Designing a minibinder for holo-[acyl-carrier-protein] synthase

The target is bacterial holo-[acyl-carrier-protein] synthase.

Target sequence: MNIGIDIIEVARIELSHAKYGRKFLERVLTDSEIAYCLSKSNPFESIAARFACKEAIGKALGTGISKDFGFHSVEISNDKFGKPVVKVRGKVKGLLRKKIHLSLSHTHDYAVAVAVIEP

Starting binder sequence: SERERRRRELARYLVALAIRYEVTGKGKEQLEELIAEMADEGFDRERVREAVERALSEGDFDELLEELEAQ

Predicted complex (target, then binder):
Amino acid sequence: MNIGIDIIEVARIELSHAKYGRKFLERVLTDSEIAYCLSKSNPFESIAARFACKEAIGKALGTGISKDFGFHSVEISNDKFGKPVVKVRGKVKGLLRKKIHLSLSHTHDYAVAVAVIEP
Amino acid sequence: SERERRRRELARYLVALAIRYEVTGKGKEQLEELIAEMADEGFDRERVREAVERALSEGDFDELLEELEAQ
Repeated sequence: MNIGIDIIEVARIELSHAKYGRKFLERVLTDSEIAYCLSKSNPFESIAARFACKEAIGKALGTGISKDFGFHSVEISNDKFGKPVVKVRGKVKGLLRKKIHLSLSHTHDYAVAVAVIEP
Repeated sequence: SERERRRRELARYLVALAIRYEVTGKGKEQLEELIAEMADEGFDRERVREAVERALSEGDFDELLEELEAQ
């Protein structure tokens, strides 16, 4: 069972957005993720959590961000109870037909994500 | 072609690593290793490095991808 964890400062996300604007968001998130995060009262906490999720999934794969796994390889959404759900996009080595479990949490200052990929 | 597909994959990967490095401050060694691999695939190492440095300083990752695609 492959496990990955990531933690990031929300301020790092906020600074990157301040520097690069919406184009930064488009590089690290899908359109659906952007729409969801920007709908929140504290959007950078939600953006940071999704960034941490993608990093955590890459760590669980054993590759990190790689030629086979980038920021758009997965899309994080929420079910009706607010539970994070992962959608795999396109061809992604090592993720085809696998279940990915996510847990995430954040404060004003930090977002943390844990990813577990079933064998 | 397979070579053209591989070159496009490397370009997208480089952009992703550059963004990750900008956001986290981590992965500079991985970024440098990729630049060397890209040179083996026909990219101009110094042009790639200069484009990455410009993207990190000026914040235009679209220009970085355009430079990589032009090579």

All structures and binding changes described here are computational predictions, not experimental observations.

1. The first variant makes the swaps Y13W and F61V in the starting binder and is predicted to impair binding. Binder Y13, on helix 1, lies against the target loop residues I65, S66 and K67, and tryptophan loses the I65 contact. On helix 4, valine gives up the contact that F61 makes with target Y20, while neighboring binder D62 loses its salt bridges to target K23 and R27. Either swap could be responsible, and the starting design remains the running best.

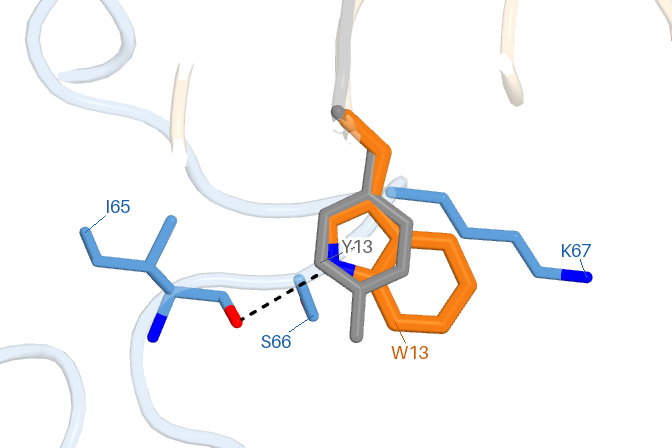
Y13W beside target I65, S66 and K67, with the old side chain in gray, the new one in orange and target residues in blue. These views use one predicted model apiece and draw its polar contacts as dashes; some don't hold up in repeat predictions, and the text doesn't count them.

2. Pairing L17F with E22D is strongly disfavored by the calculation. In the running best, binder L17 touches target I65, while binder E22 forms a salt bridge with target K19 and a hydrogen bond with target Y20. The variant cannot be placed reliably on the target, so there are no new contacts to explain the result.

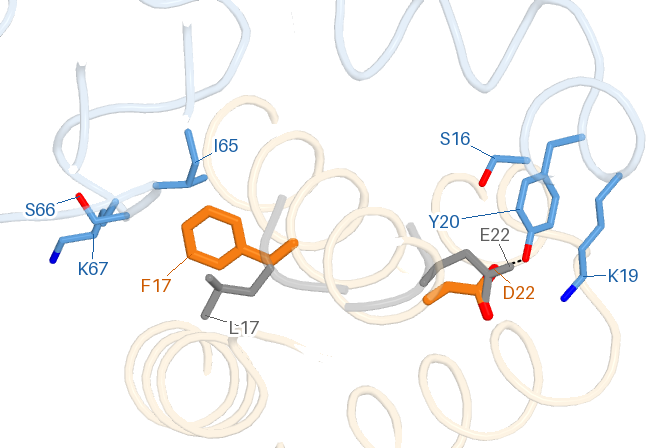
E22D and L17F with target S16, K19, Y20, I65, S66 and K67.

3. With R20F alone, predicted binding is reduced. Binder R20, on helix 1, rests against target E55 and I65 and forms a salt bridge with the glutamate. Phenylalanine touches target F51 and E55 but offers no positive charge. The likely lesson is that a new aromatic contact does not make up for taking away the partner of an acidic group.

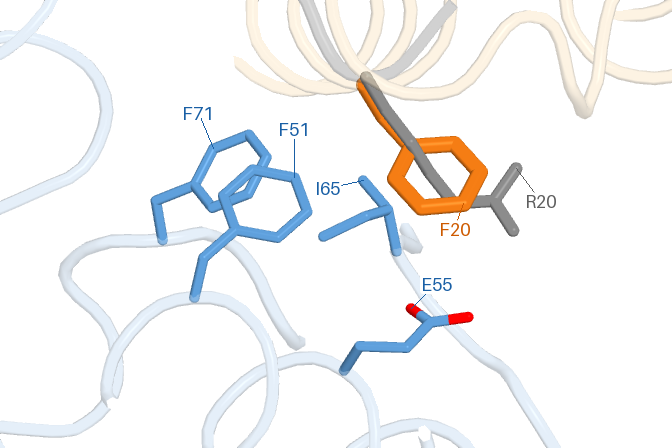
R20F among target F51, E55, I65 and F71.

4. Together, E9K and A16D are predicted to improve binding, and this variant becomes the running best. Both sit on helix 1. Binder E9 has no lasting partner, whereas K9 forms a salt bridge with target D68. Binder D16 lies against target F71, as the alanine did, and binder R20 now reaches that ring too. Turning a negative charge positive near D68 is a plausible source of the gain, although the swaps are not tested separately.

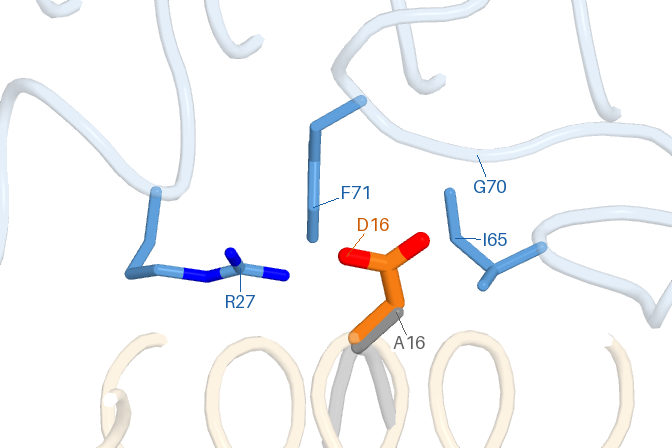
A16D with target R27, I65, G70 and F71.

5. The variant carrying Y13H and L56K is expected to be a weaker binder than the running best. Histidine keeps target S66 and K67 but loses I65, perhaps because its smaller, more polar ring suits that aliphatic side chain less well. On helix 3, binder L56 makes backbone hydrogen bonds with target K19 and Y20, which the lysine only grazes. Either loss could matter, and neither swap is kept.

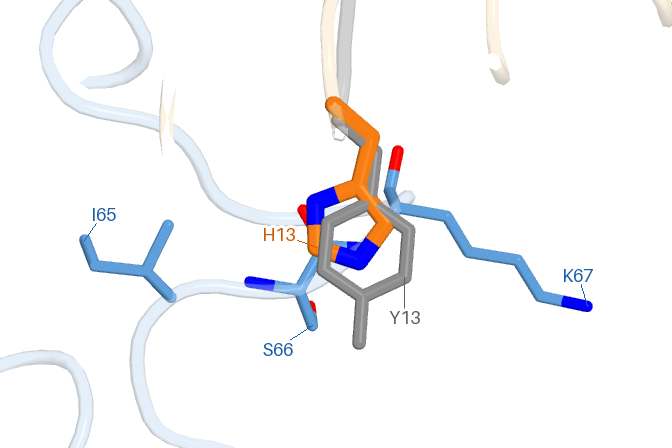
Y13H next to target I65, S66 and K67.

6. The single swap E22A is predicted to be helpful and joins the running best. Alanine gives up the salt bridge to target K19 and the hydrogen bond to target Y20, yet still sits against the tyrosine. Lost polar contacts do not by themselves explain a gain. One possibility is that they never repaid the cost of stripping water from the glutamate; alanine also has a high propensity to form helix.

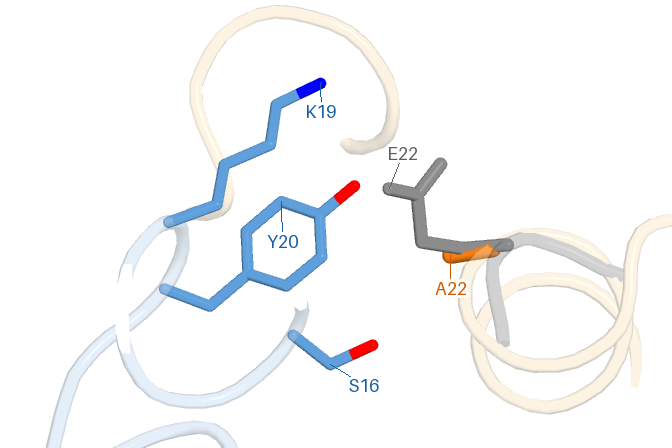
E22A near target S16, K19 and Y20.

7. Combining Y13E and F61L is predicted to impair binding severely. Glutamate retains only target K67 from the loop segment that the tyrosine covers. Leucine at binder position 61 still touches target Y20, but trades target R27 for K23. The salt bridge from binder K9 to target D68 disappears, as does the backbone hydrogen bond between binder T24 and target R12. Losses so far apart suggest that the seating of helix 1 is disturbed.

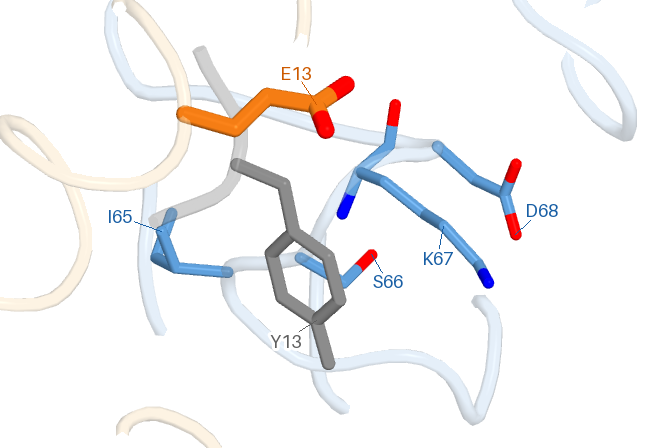
Y13E alongside target I65, S66, K67 and D68.

8. When L17F is combined with V23L, predicted binding is greatly reduced. Although larger than leucine, F17 makes only glancing contact with target I65, and binder Q30 loses its hydrogen bond to that residue's backbone. Binder L23 keeps the valine's contacts with target F24 and F51 and adds target I13. Both variants containing L17F fare very poorly, which casts suspicion on the rigid ring at position 17, but each includes another swap.

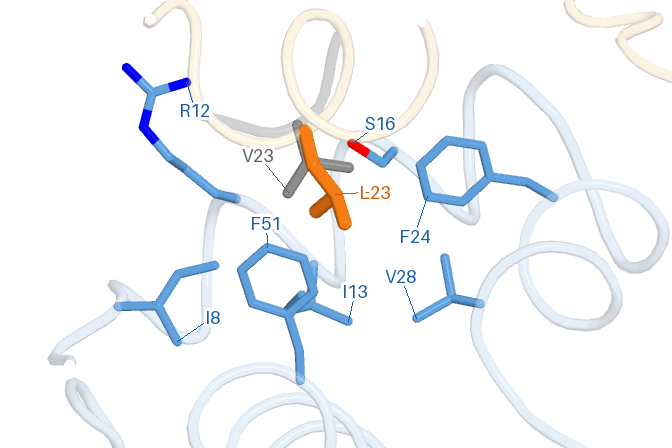
V23L amid target residues including R12, I13, F24 and F51.

9. The swaps T24D and F61E are predicted to be harmful. Binder T24, on helix 1, touches target F51 and makes a backbone hydrogen bond with target R12. Aspartate instead meets target I8 and brings a negative charge close to target E55, whose salt bridge with binder R20 is lost. Binder E61 loses target Y20 and scarcely reaches target R27. Charge repulsion and lost aromatic packing are both reasonable explanations.

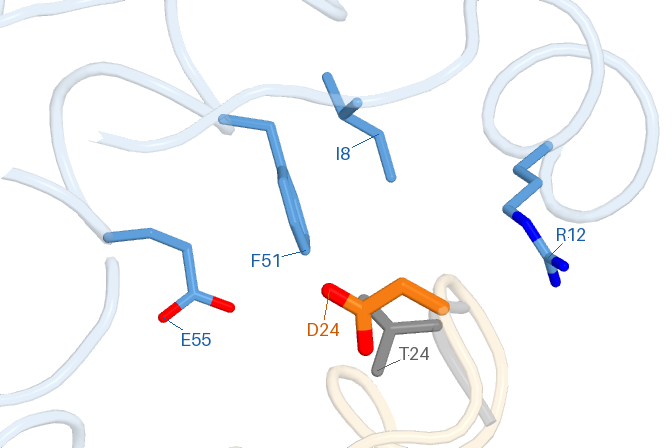
T24D with target I8, R12, F51 and E55.

10. Q30R, on helix 2, leaves predicted binding essentially unchanged. The glutamine donates a hydrogen bond to the backbone of target I65, while arginine finds no persistent partner. That bond therefore seems to contribute little, as is common when water can substitute for a polar contact. The running best keeps Q30.

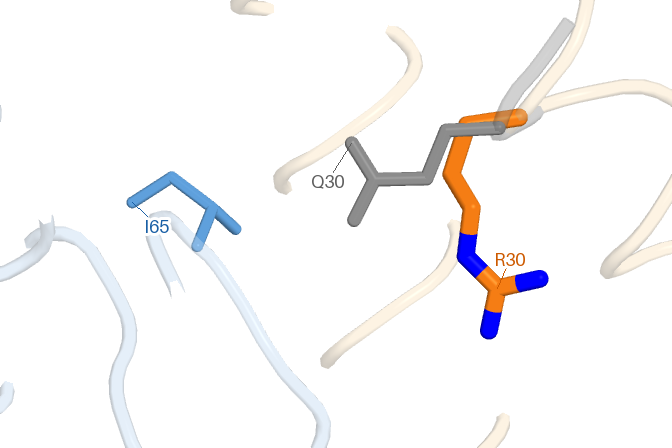
Q30R and target I65.

11. A variant with E58M and G59E is disfavored by the calculation. Binder E58, on helix 3, and G59, in the following loop, only brush target Y20, and neither replacement holds a contact with the target. Nearby, the backbone hydrogen bond between binder L56 and target K19 is lost. Glycine allows backbone angles that are costly for other residues, so replacing it may reshape the loop, though E58M could also contribute.

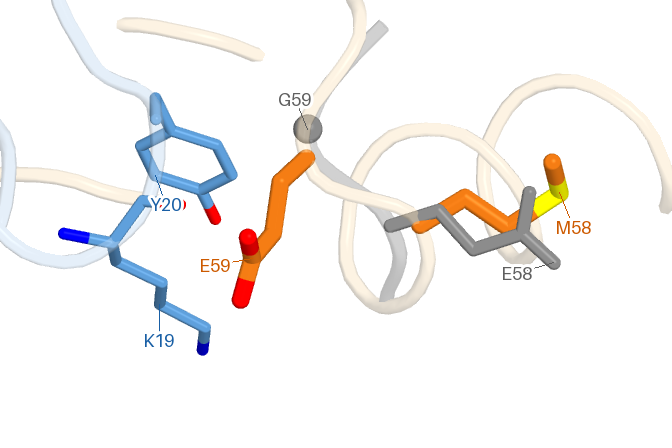
G59E and E58M with target K19 and Y20.

12. Making A55I and L56M on helix 3 is expected to give a weaker binder. Little changes at the swapped positions: residue 55 still skims target Y20, and M56 preserves the backbone hydrogen bonds with target K19 and Y20. Elsewhere, binder D62 loses its salt bridge to target K23, while binder F61 and R20 gain packing. These mixed changes offer no clear explanation.

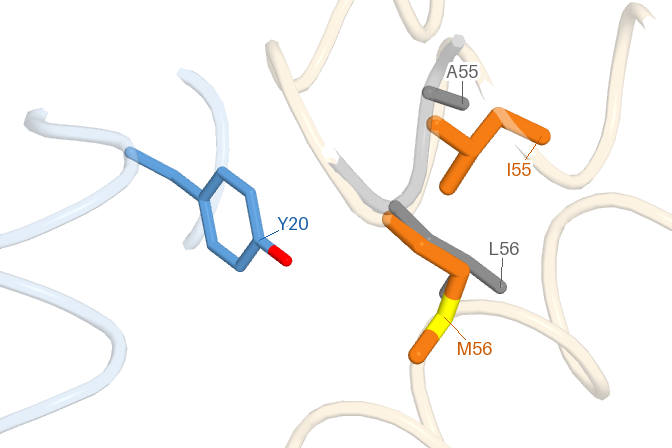
L56M and A55I beside target Y20.

13. With K9R and I19V, predicted binding is about the same, and the running best stays as it is. Binder R9 only grazes target K67 and D68, giving up the lysine's salt bridge despite having the same charge. On helix 1, V19 touches target F24, R27 and F71 just as isoleucine does. Both swaps may be nearly neutral, or a loss from one may cancel a gain from the other.

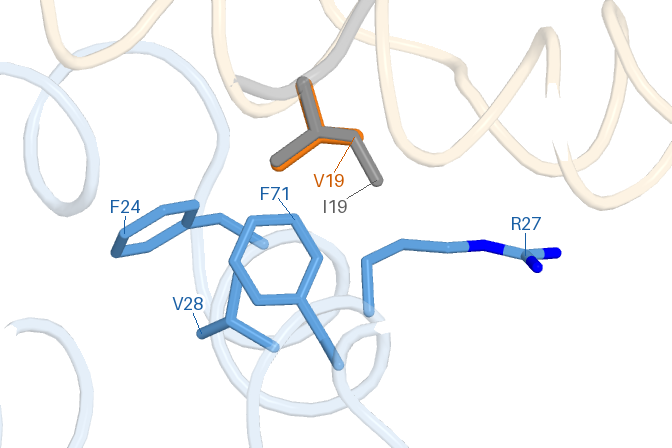
I19V among target F24, R27, V28 and F71.

14. Reversing a charge on binder helix 1 with R12E is predicted to be harmless, but brings no gain and is not kept. The arginine sits near the similarly charged target R27, whereas glutamate has no stable contact with the target. The repulsion it removes is probably weak, perhaps because water screens it.

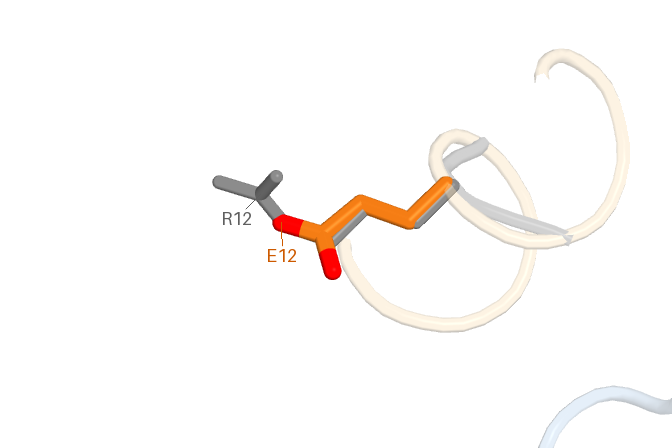
The binder's R12E swap, with no target residue near enough to be drawn.

15. A22K together with E37Q is predicted to impair binding. Lysine touches target Y20 and hydrogen-bonds to it, but places a positive charge near target K19. On helix 2, Q37 loses the salt bridge that E37 makes with target K67. Binder L56 also loses its hydrogen bond with target K19, and binder F61 parts from target Y20. The result fits a preference for a small, uncharged residue at position 22, although the lost salt bridge could equally account for it.

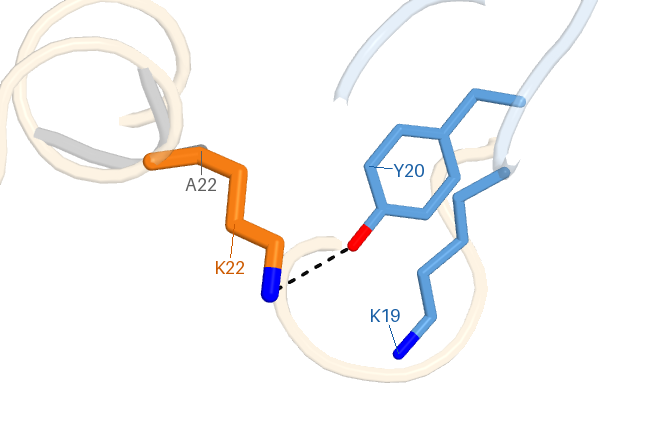
A22K next to target K19 and Y20.

16. The swap E58T is neither favored nor disfavored by the calculation. Threonine, like the glutamate before it, makes only marginal contact with target Y20. The negative charge at this helix 3 position appears dispensable, but with nothing gained the running best retains E58.

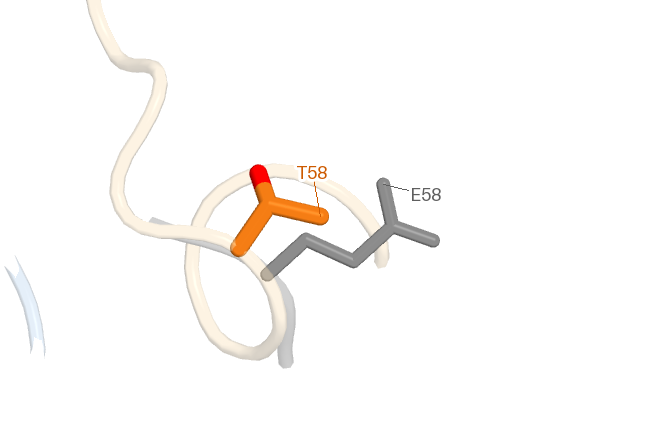
E58T on the binder, with no target residue close enough to show.

17. Y13F is predicted to be harmless, leaving binding about level, and is not carried forward. Phenylalanine covers target I65, S66 and K67 as tyrosine does, so the hydroxyl seems unnecessary. Tryptophan, histidine and glutamate all lose I65 in their variants. This suggests that a single six-membered ring suits the loop, though each of those swaps comes with a second change.

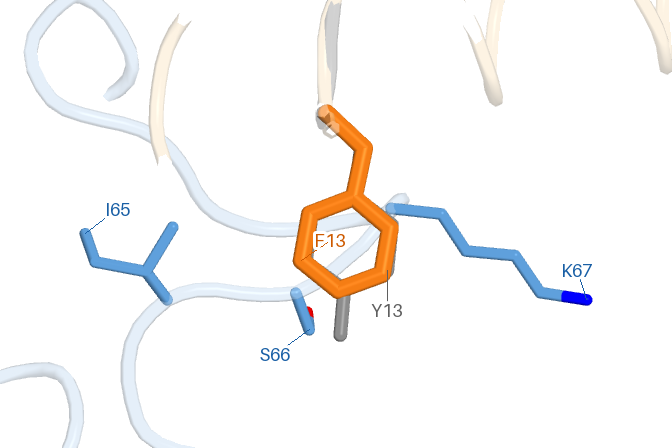
Y13F against target I65, S66 and K67.

18. The variant combining I19V and L64Q is expected to be a stronger binder and becomes the running best. V19 keeps target F24, R27 and F71 and adds target V28. Binder D16 gains a salt bridge to target R27, binder V15 settles against the same arginine, and binder R12 hydrogen-bonds to the backbone of target K67, although binder D62 loses its bridge to target K23. Position 64, on helix 4, has no lasting target contact before or after. The smaller valine may let helix 1 sit closer, but it brings no net gain alongside K9R, and an indirect effect of L64Q cannot be excluded.

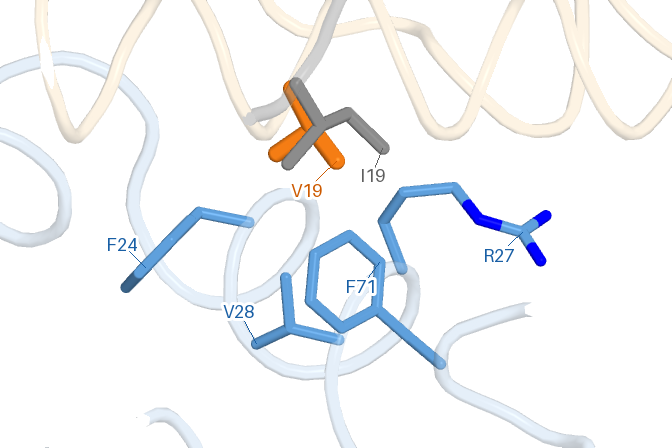
I19V with target F24, R27, V28 and F71.

The best design overall is variant 18, which carries E9K, A16D, I19V, E22A and L64Q. It is predicted to bind far better than the starting design, and its interface is modelled with confidence.

Final binder sequence: SERERRRRKLARYLVDLAVRYAVTGKGKEQLEELIAEMADEGFDRERVREAVERALSEGDFDEQLEELEAQ

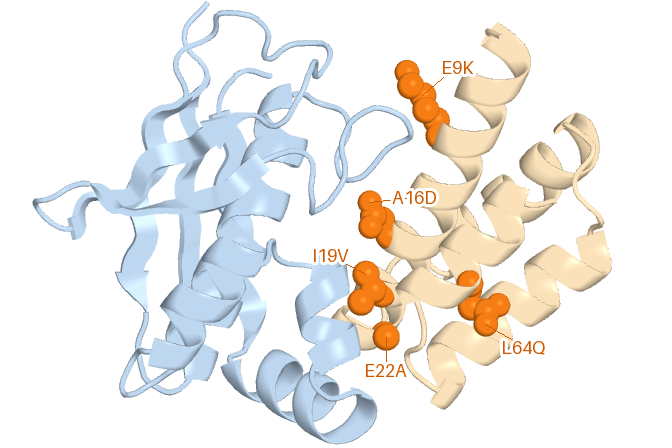
The whole final complex, with the target in pale blue, the binder in pale orange and side chains that differ from the start as orange spheres.

The predictions favor a binder whose helix 1 carries most of the interface, with nonpolar side chains of modest size against the target's hydrophobic surface. In the best design, binder V19 meets target F24, V28 and F71, binder V23 meets target F24 and F51, and binder L17 meets target I65. Binder position 13 does about equally well with tyrosine or phenylalanine across the target loop from I65 to K67. At position 22, beside target Y20, alanine is favored over glutamate, the only gain traced to a single swap.

Around these contacts, the predictions favor complementary charges. The clearest case is binder R20 opposite target E55. The best design also pairs binder K9 with target D68, binder D16 and D62 with target R27, and binder E37 with target K67, though none of these is tested alone. It retains binder F61 against target Y20 and R27, along with the backbone hydrogen bonds at binder T24 and L56. Binder positions 12, 30 and 58 tolerate the single swaps tried.

The calculation disfavors replacing binder R20 with phenylalanine. On the less certain evidence of paired swaps, it also argues against phenylalanine at 17, residues at 13 that lose target I65, smaller side chains at 61, and changes to L56 or the loop glycine at 59. The same caution applies to placing like charges together, as with binder D24 near target E55 or binder K22 near target K19.